Student: The target is a bacterial GIY-YIG domain-containing protein, with this sequence: MKSKKTAANKSWVVYLLRCNDNSIYTGCTNDIEKRLIAHSKGTASKYTRAKRPVKLLKISRHMNRKEAMRLEIEIKKMPKEKKIVALG

The starting binder is this nanobody: QVQLQESGGGLVQAGGSLRLSCAASGRAFGFWDMGWFRQAPGKEREFVAAIDSSGSSTKYVDSVKGRFTISRDNSKNTVYLEMNSLKPEDTAVYYCGAGPGIDSLINSESRVRYWGQGTQVTVSS

Co-folded model of the target and the binder:
Amino acid sequence: MKSKKTAANKSWVVYLLRCNDNSIYTGCTNDIEKRLIAHSKGTASKYTRAKRPVKLLKISRHMNRKEAMRLEIEIKKMPKEKKIVALG
Amino acid sequence: QVQLQESGGGLVQAGGSLRLSCAASGRAFGFWDMGWFRQAPGKEREFVAAIDSSGSSTKYVDSVKGRFTISRDNSKNTVYLEMNSLKPEDTAVYYCGAGPGIDSLINSESRVRYWGQGTQVTVSS
């Protein structure tokens, strides 16, 4: 039995933006620069489009897609004050 | 990927002035906090100055306050360090760094996501 421990693609990050109403948006992406440009243009998310300008608060370590999506879901459930700390 | 290129270093006599520039690639420049760091021979790299993504908040190490000024021009994707009243102890390789939260932490080096290659500043007595 051969292990499938070949490294998974670790190009993904979870990130936090502070919106103009002081709320925090959580997202994940494999291309942070492209995603940030989309947020500034209002094409990334209806939530952040309505609340521009946004400020980048934090970016996680790199991880695979599945890990990033799971962490994003977990962070979205958290109170605002815990989100920045939880991202590491 | 953001690429950073420092320029403006050189040899200057004590009491003199230099202006460093750091040109950044990409259109996401306005999201990055920017910082200047320096490394003297045989020493660890240390924080010098930082400016937040909007340009509204700056921070300096105590040894350069009143002598150095950090600024940025987001339309030109450039951050600057104006260095006045230079002293021999300012001799170092100066690095530009980009990342979220650089301006809010002591030893903010770990928050730098993208580094420049460095530019040498030498202050002779």

Where do they meet?

Tutor: The site spans a helical face of the target, including E33, L36, I37, H39 and S40, and the neighboring stretch from V54 to I59, mostly strand. The nanobody reaches it mainly through CDR1 and CDR3. Numbering is sequential along each chain, not an antibody scheme. All structures and outcomes here are computed predictions, and none is a measurement.

Student: Take the starting design as the incumbent, the best so far. How does D52R+S53W compare?

Tutor: It ranks far lower. In CDR2, S53 hydrogen-bonds to the target's K55 and D52 grazes it, but the mutant cannot be placed reliably. A positive charge and a bulky ring may be poor neighbors for that lysine.

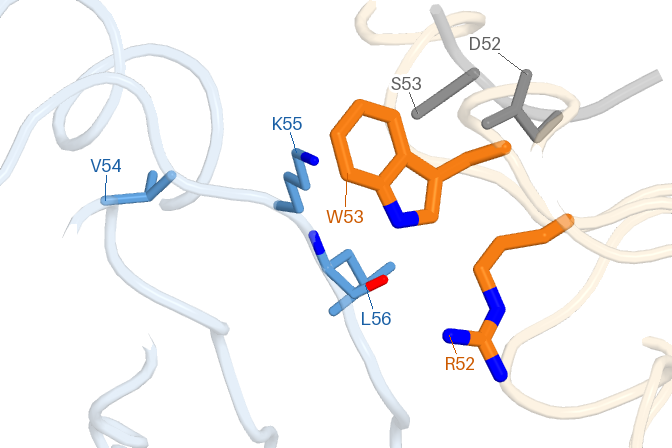
D52R and S53W near target V54, K55 and L56, with old side chains gray, new ones orange and target residues blue. Only one of the repeated predictions is pictured each time, with dashes for its possible hydrogen bonds; the text goes by what most predictions agree on, which may be fewer bonds.

Student: What about A28Q+D52Q+P100Q?

Tutor: This mutant also ranks far lower, and its binding mode is uncertain. A28 and D52 make only glancing contact, whereas P100 in CDR3 rests against target L56, K58 and I59. Losing that compact nonpolar ring is a plausible cause, though not an isolated one.

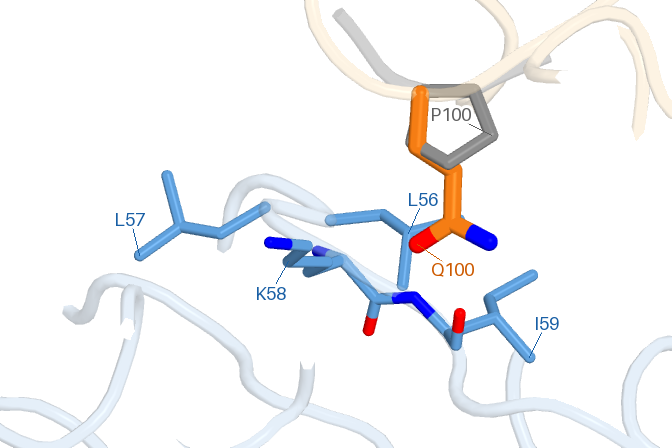
P100Q by target L56, K58 and I59, with the mutant laid onto the earlier pose.

Student: And R27I?

Tutor: It ranks higher and becomes the incumbent. In CDR1, R27 lies against target I37 but close to the like-charged K41. Isoleucine removes that charge and leans on target E33, which gains hydrogen bonds from the binder's W32 and the backbone of A28. Relieving repulsion may let the loop settle.

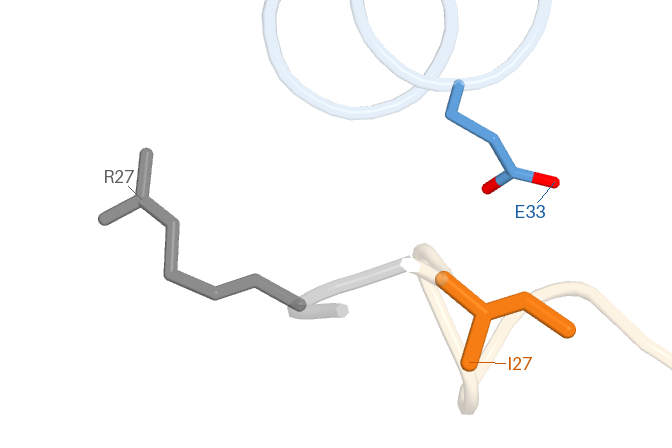
R27I beside target E33, with the old binder laid onto the new pose.

Student: How does A28H+W32R fare?

Tutor: It ranks far lower. Both original residues bond to target E33, and W32 also covers target L36, L56 and I59. No dependable pose emerges for the mutant, perhaps because arginine suits that nonpolar patch poorly or histidine crowds the loop.

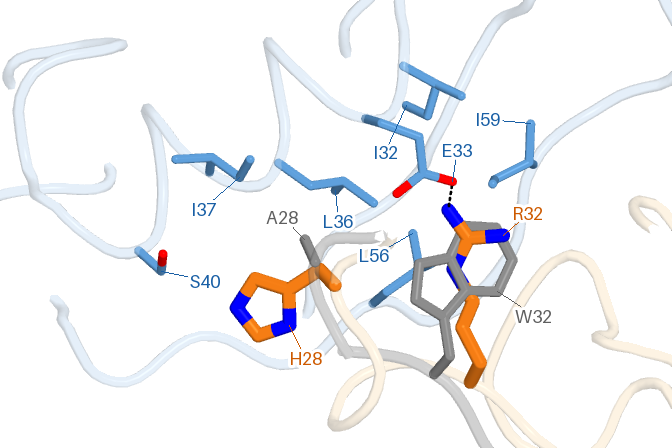
A28H and W32R near target E33, L36, L56 and I59.

Student: What happens with F31L+Y114Q?

Tutor: The mutant ranks far lower, with no clear placement. F31 in CDR1 sits against target L36, S40, V54 and L56, while Y114 in CDR3 touches and hydrogen-bonds to target E33. Two aromatic rings go at once, so either loss could matter.

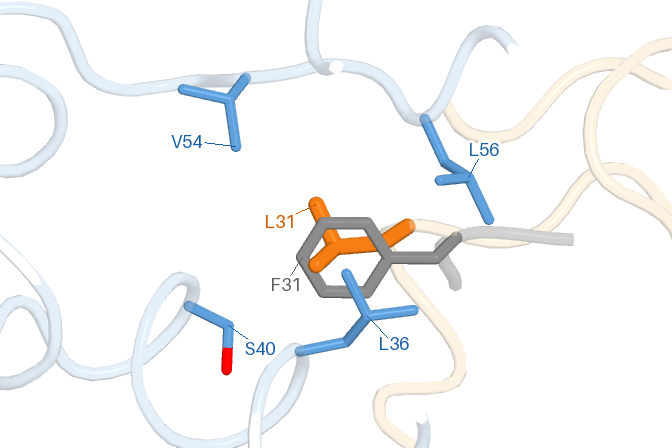
F31L beside target L36, S40, V54 and L56.

Student: And I27R+Y114L?

Tutor: It ranks far below the incumbent, and its pose is unresolved. Both I27 and Y114 contact target E33. The mutant restores the less favored arginine, and leucine cannot supply the tyrosine's hydrogen bond.

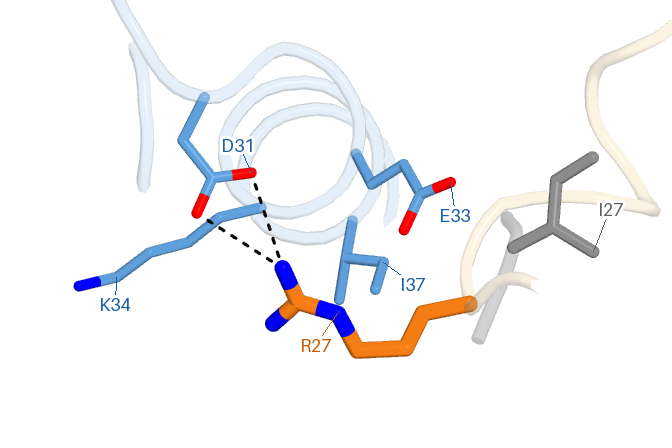
I27R near target D31, E33, K34 and I37.

Student: What does W32L do?

Tutor: It ranks lower. Of tryptophan's partners on the target, E33, L36, L56 and I59, leucine keeps only L56. The binder's I27 and A28 also lose their hold on E33, although F31 gains contacts with target L17, H39 and the L56 backbone. Nonpolar character alone seems insufficient at position 32.

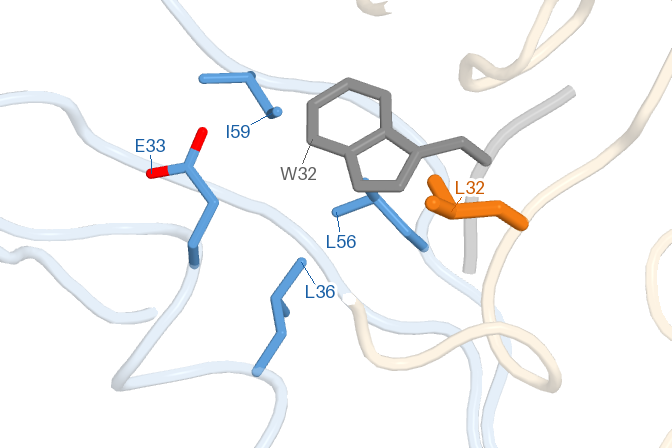
W32L beside target E33, L36, L56 and I59.

Student: How about R113S+Y114V?

Tutor: This pair ranks far lower and yields no trustworthy pose. R113 only skims target V13, I32, I59 and H62, so the loss of Y114's hold on target E33 is the likelier cause.

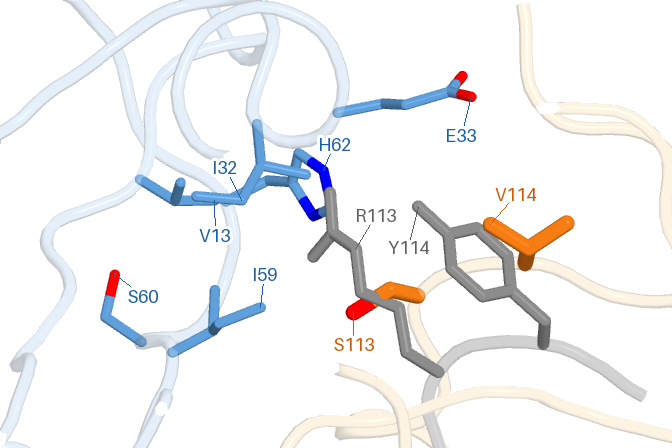
R113S and Y114V near target I32, E33, I59 and H62.

Student: And I27R+F31Y+Y114H?

Tutor: Again the mutant ranks far lower, without a settled pose. It replaces two residues touching target E33 and adds a hydroxyl to the ring lying against target L36 and V54. With all these changes together, it says little about tyrosine at 31 itself.

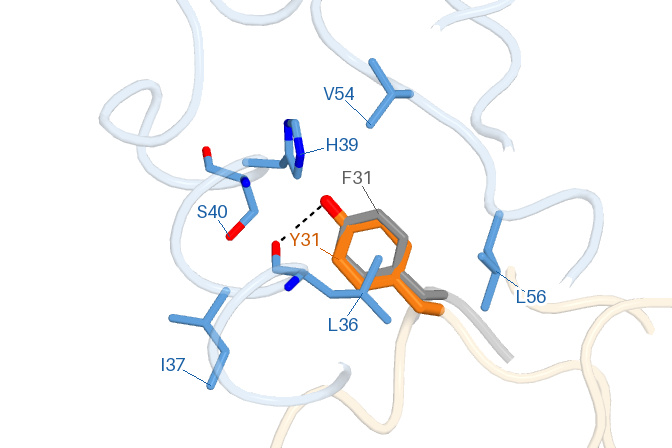
F31Y beside target L36, S40, V54 and L56.

Student: Where does F31W+I102F land?

Tutor: It ranks far higher and is the new incumbent. Like phenylalanine, W31 meets target L36, V54 and L56, but it also reaches L17, H39 and K55, and hydrogen-bonds to S40 and the L36 backbone. The larger ring, with its NH donor, appears to fill this pocket better. Position 102 in CDR3 has no lasting target contact before or after, which points toward W31 without isolating it.

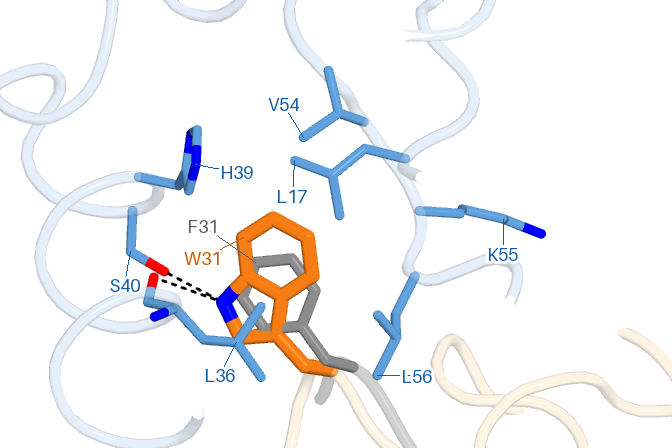
F31W among target L17, L36, H39, S40, V54, K55 and L56.

Student: What about W32Y+S53N+S56G?

Tutor: It ranks higher, so all three substitutions carry forward. Y32 keeps tryptophan's hydrogen bond to target E33 and its contacts with L36, L56 and I59, while the binder's A28 gains contact with L36. In CDR2, position 53 still only brushes target K55, and 56 makes no stable contact. These small differences do not clearly explain the gain.

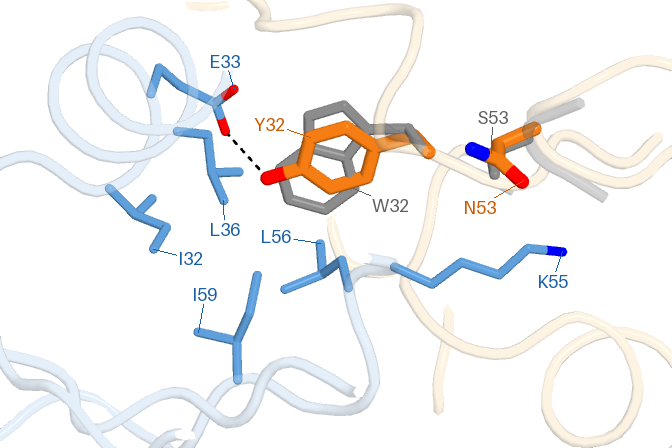
W32Y and S53N near target E33, L36, K55, L56 and I59.

Student: And W31L+Y32W?

Tutor: That mutant ranks far lower. L31 misses target L17 and H39 and loses tryptophan's hydrogen bonds, though its backbone bonds to target L56. W32, I27 and A28 all let go of target E33. New contacts, including a salt bridge from binder D33 to target K55, apparently do not compensate for an underfilled pocket and a shifted loop.

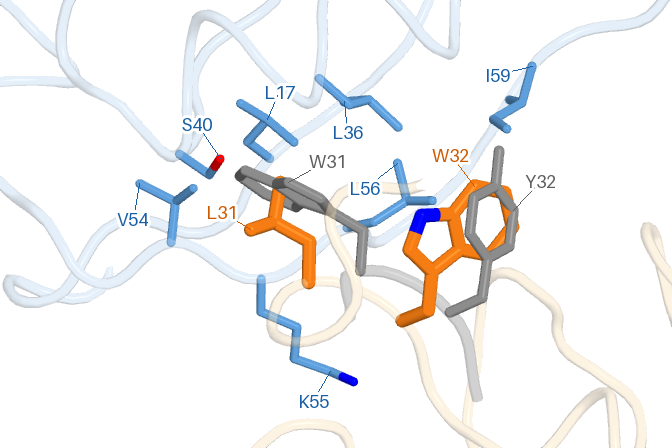
W31L and Y32W near target L17, L36, S40, V54, L56 and I59.

Student: What does Y32D give?

Tutor: It ranks far lower, and no reliable complex is predicted. Aspartate probably fails twice over: it is too short and polar to cover target L36, L56 and I59, and it puts negative charge where tyrosine bonds to target E33.

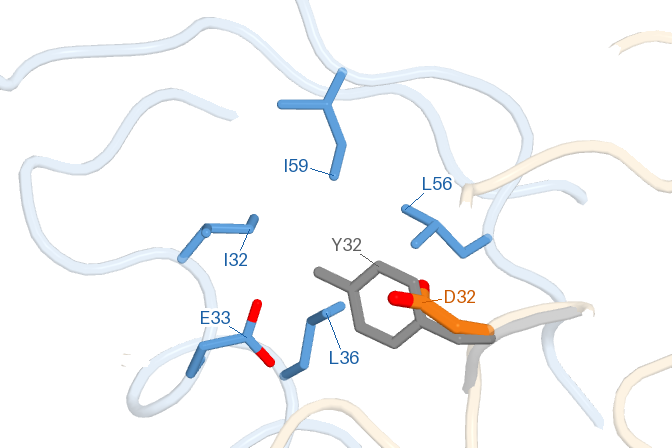
Y32D near target E33, L36, L56 and I59, with the mutant laid onto the earlier pose.

Student: How does R111G compare?

Tutor: It ranks about level, and the incumbent stays. R111 in CDR3 lies near the like-charged target K58, whereas glycine makes no persistent contact. Removing a possible repulsion brings no evident benefit here.

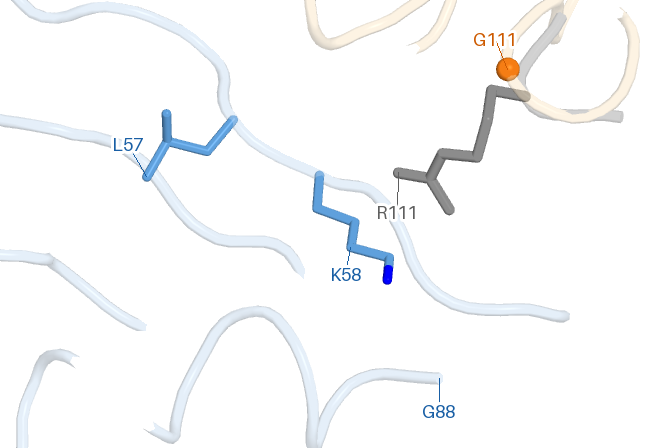
R111G near target L57, K58 and G88.

Student: And Y32R+G101P+R113Y?

Tutor: The mutant ranks far lower. R32 forms a salt bridge with target E33 and keeps L56, but gives up L36 and I59. In CDR3, P101 meets target L57, and Y113 bonds to the backbone of target I59. Those additions may not repay the lost nonpolar coverage.

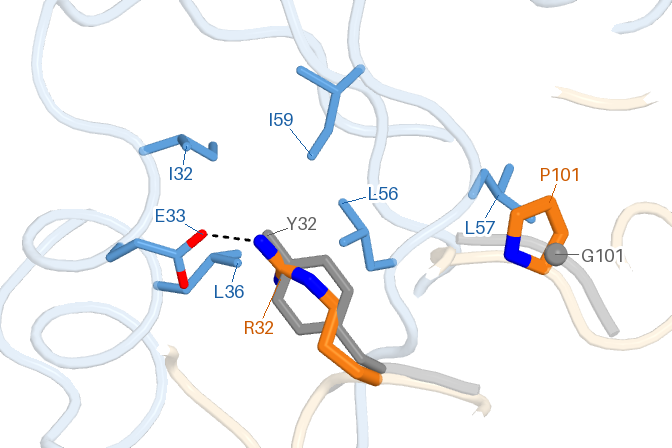
Y32R and G101P near target E33, L36, L56, L57 and I59.

Student: What about Y32R alone?

Tutor: By itself it ranks far lower too, this time without a credible pose. That isolates the substitution: a charge complementary to target E33 does not replace tyrosine, presumably because the ring also covers the adjoining nonpolar surface.

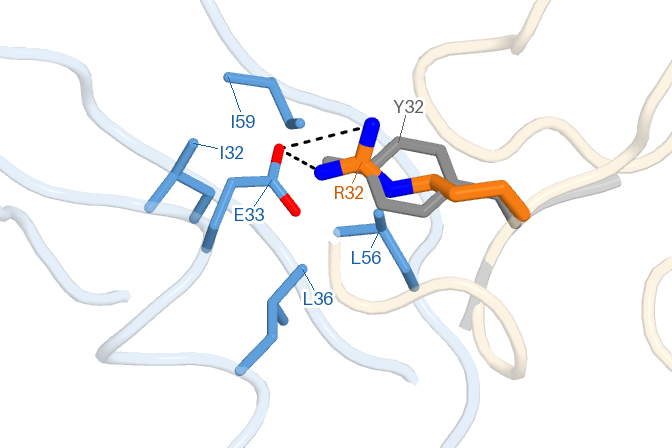
Y32R beside target E33, L36, L56 and I59.

Student: How does W31F+Y32W+R111Q fare?

Tutor: It ranks far lower. W32 keeps tyrosine's contacts, Q111 just grazes target K58, and binder D33 pairs with target K55. F31, however, loses target L17, H39 and K55, along with the hydrogen bonds to S40 and L36. Since F102 is still present, this supports W31 as the main source of their joint gain.

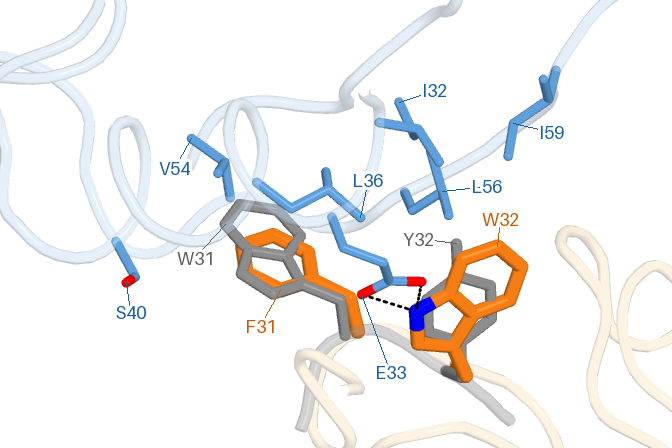
W31F and Y32W near target E33, L36, S40, V54, L56 and I59.

Student: And R111S+Y114S?

Tutor: This ranks far lower. Neither serine keeps contact with the target, and the binder's V2 and I27 also slip off target E33. Because removing the arginine alone makes little difference, the likely cause is losing Y114 and its hydrogen bond to E33.

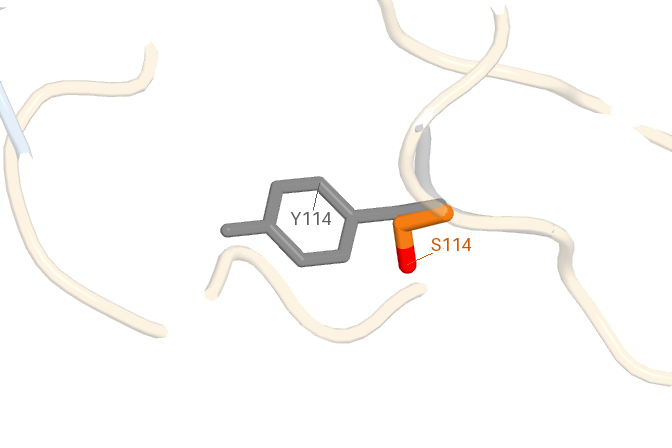
Y114S, with the old binder laid onto the new pose and no target residue close enough to draw.

Student: What happens with Y32F+G101I?

Tutor: It ranks far lower, and its placement is uncertain. Phenylalanine lacks the hydroxyl that bonds to target E33, while isoleucine adds bulk where G101 skirts target L56 and L57. Either could be responsible.

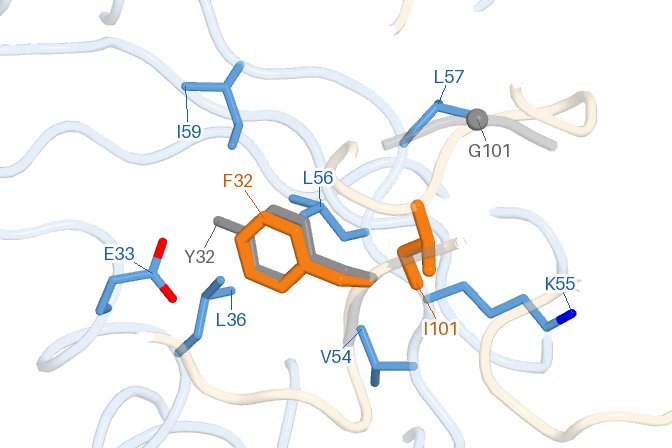
Y32F and G101I near target E33, L36, L56 and L57, with the mutant laid onto the earlier pose.

Student: Which design is best overall?

Tutor: The one carrying R27I+F31W+W32Y+S53N+S56G+I102F. It ranks far higher than the start, with a confidently predicted interface. Its sequence is: QVQLQESGGGLVQAGGSLRLSCAASGIAFGWYDMGWFRQAPGKEREFVAAIDNSGGSTKYVDSVKGRFTISRDNSKNTVYLEMNSLKPEDTAVYYCGAGPGFDSLINSESRVRYWGQGTQVTVSS

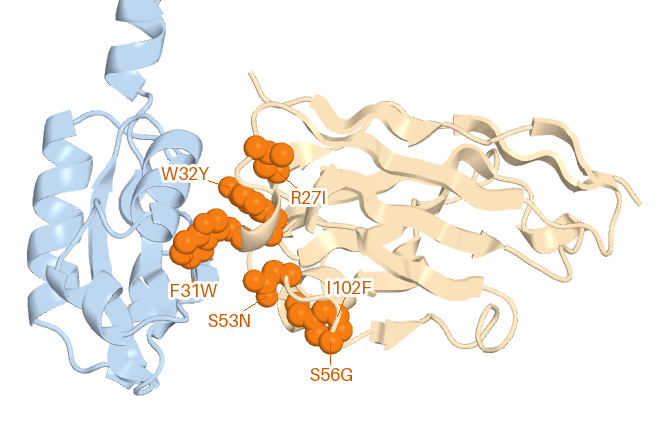
The whole final complex, target pale blue and binder pale orange, with side chains that differ from the start as orange spheres.

Student: So what does this target want from a binder?

Tutor: The predictions favor aromatic side chains that cover nonpolar surface and also donate hydrogen bonds. At binder position 31, that means tryptophan, filling the pocket lined by target L17, L36, H39, V54 and L56 while bonding to S40. At 32, it means tyrosine, or tryptophan, reaching target E33 while covering L36, L56 and I59.

Target E33 is a hub, also held by the binder's Y114 and A28 backbone and flanked by I27 and framework V2. Every mutant that replaces Y114 ranks far lower, though each includes other changes. P100 against the target's strand looks worth keeping, on weaker evidence, while 111 tolerates losing its side chain.

The predictions argue against smaller residues at 31, leucine or either charge at 32, and arginine at 27 near target K41. An added salt bridge does not appear to make up for lost aromatic contact.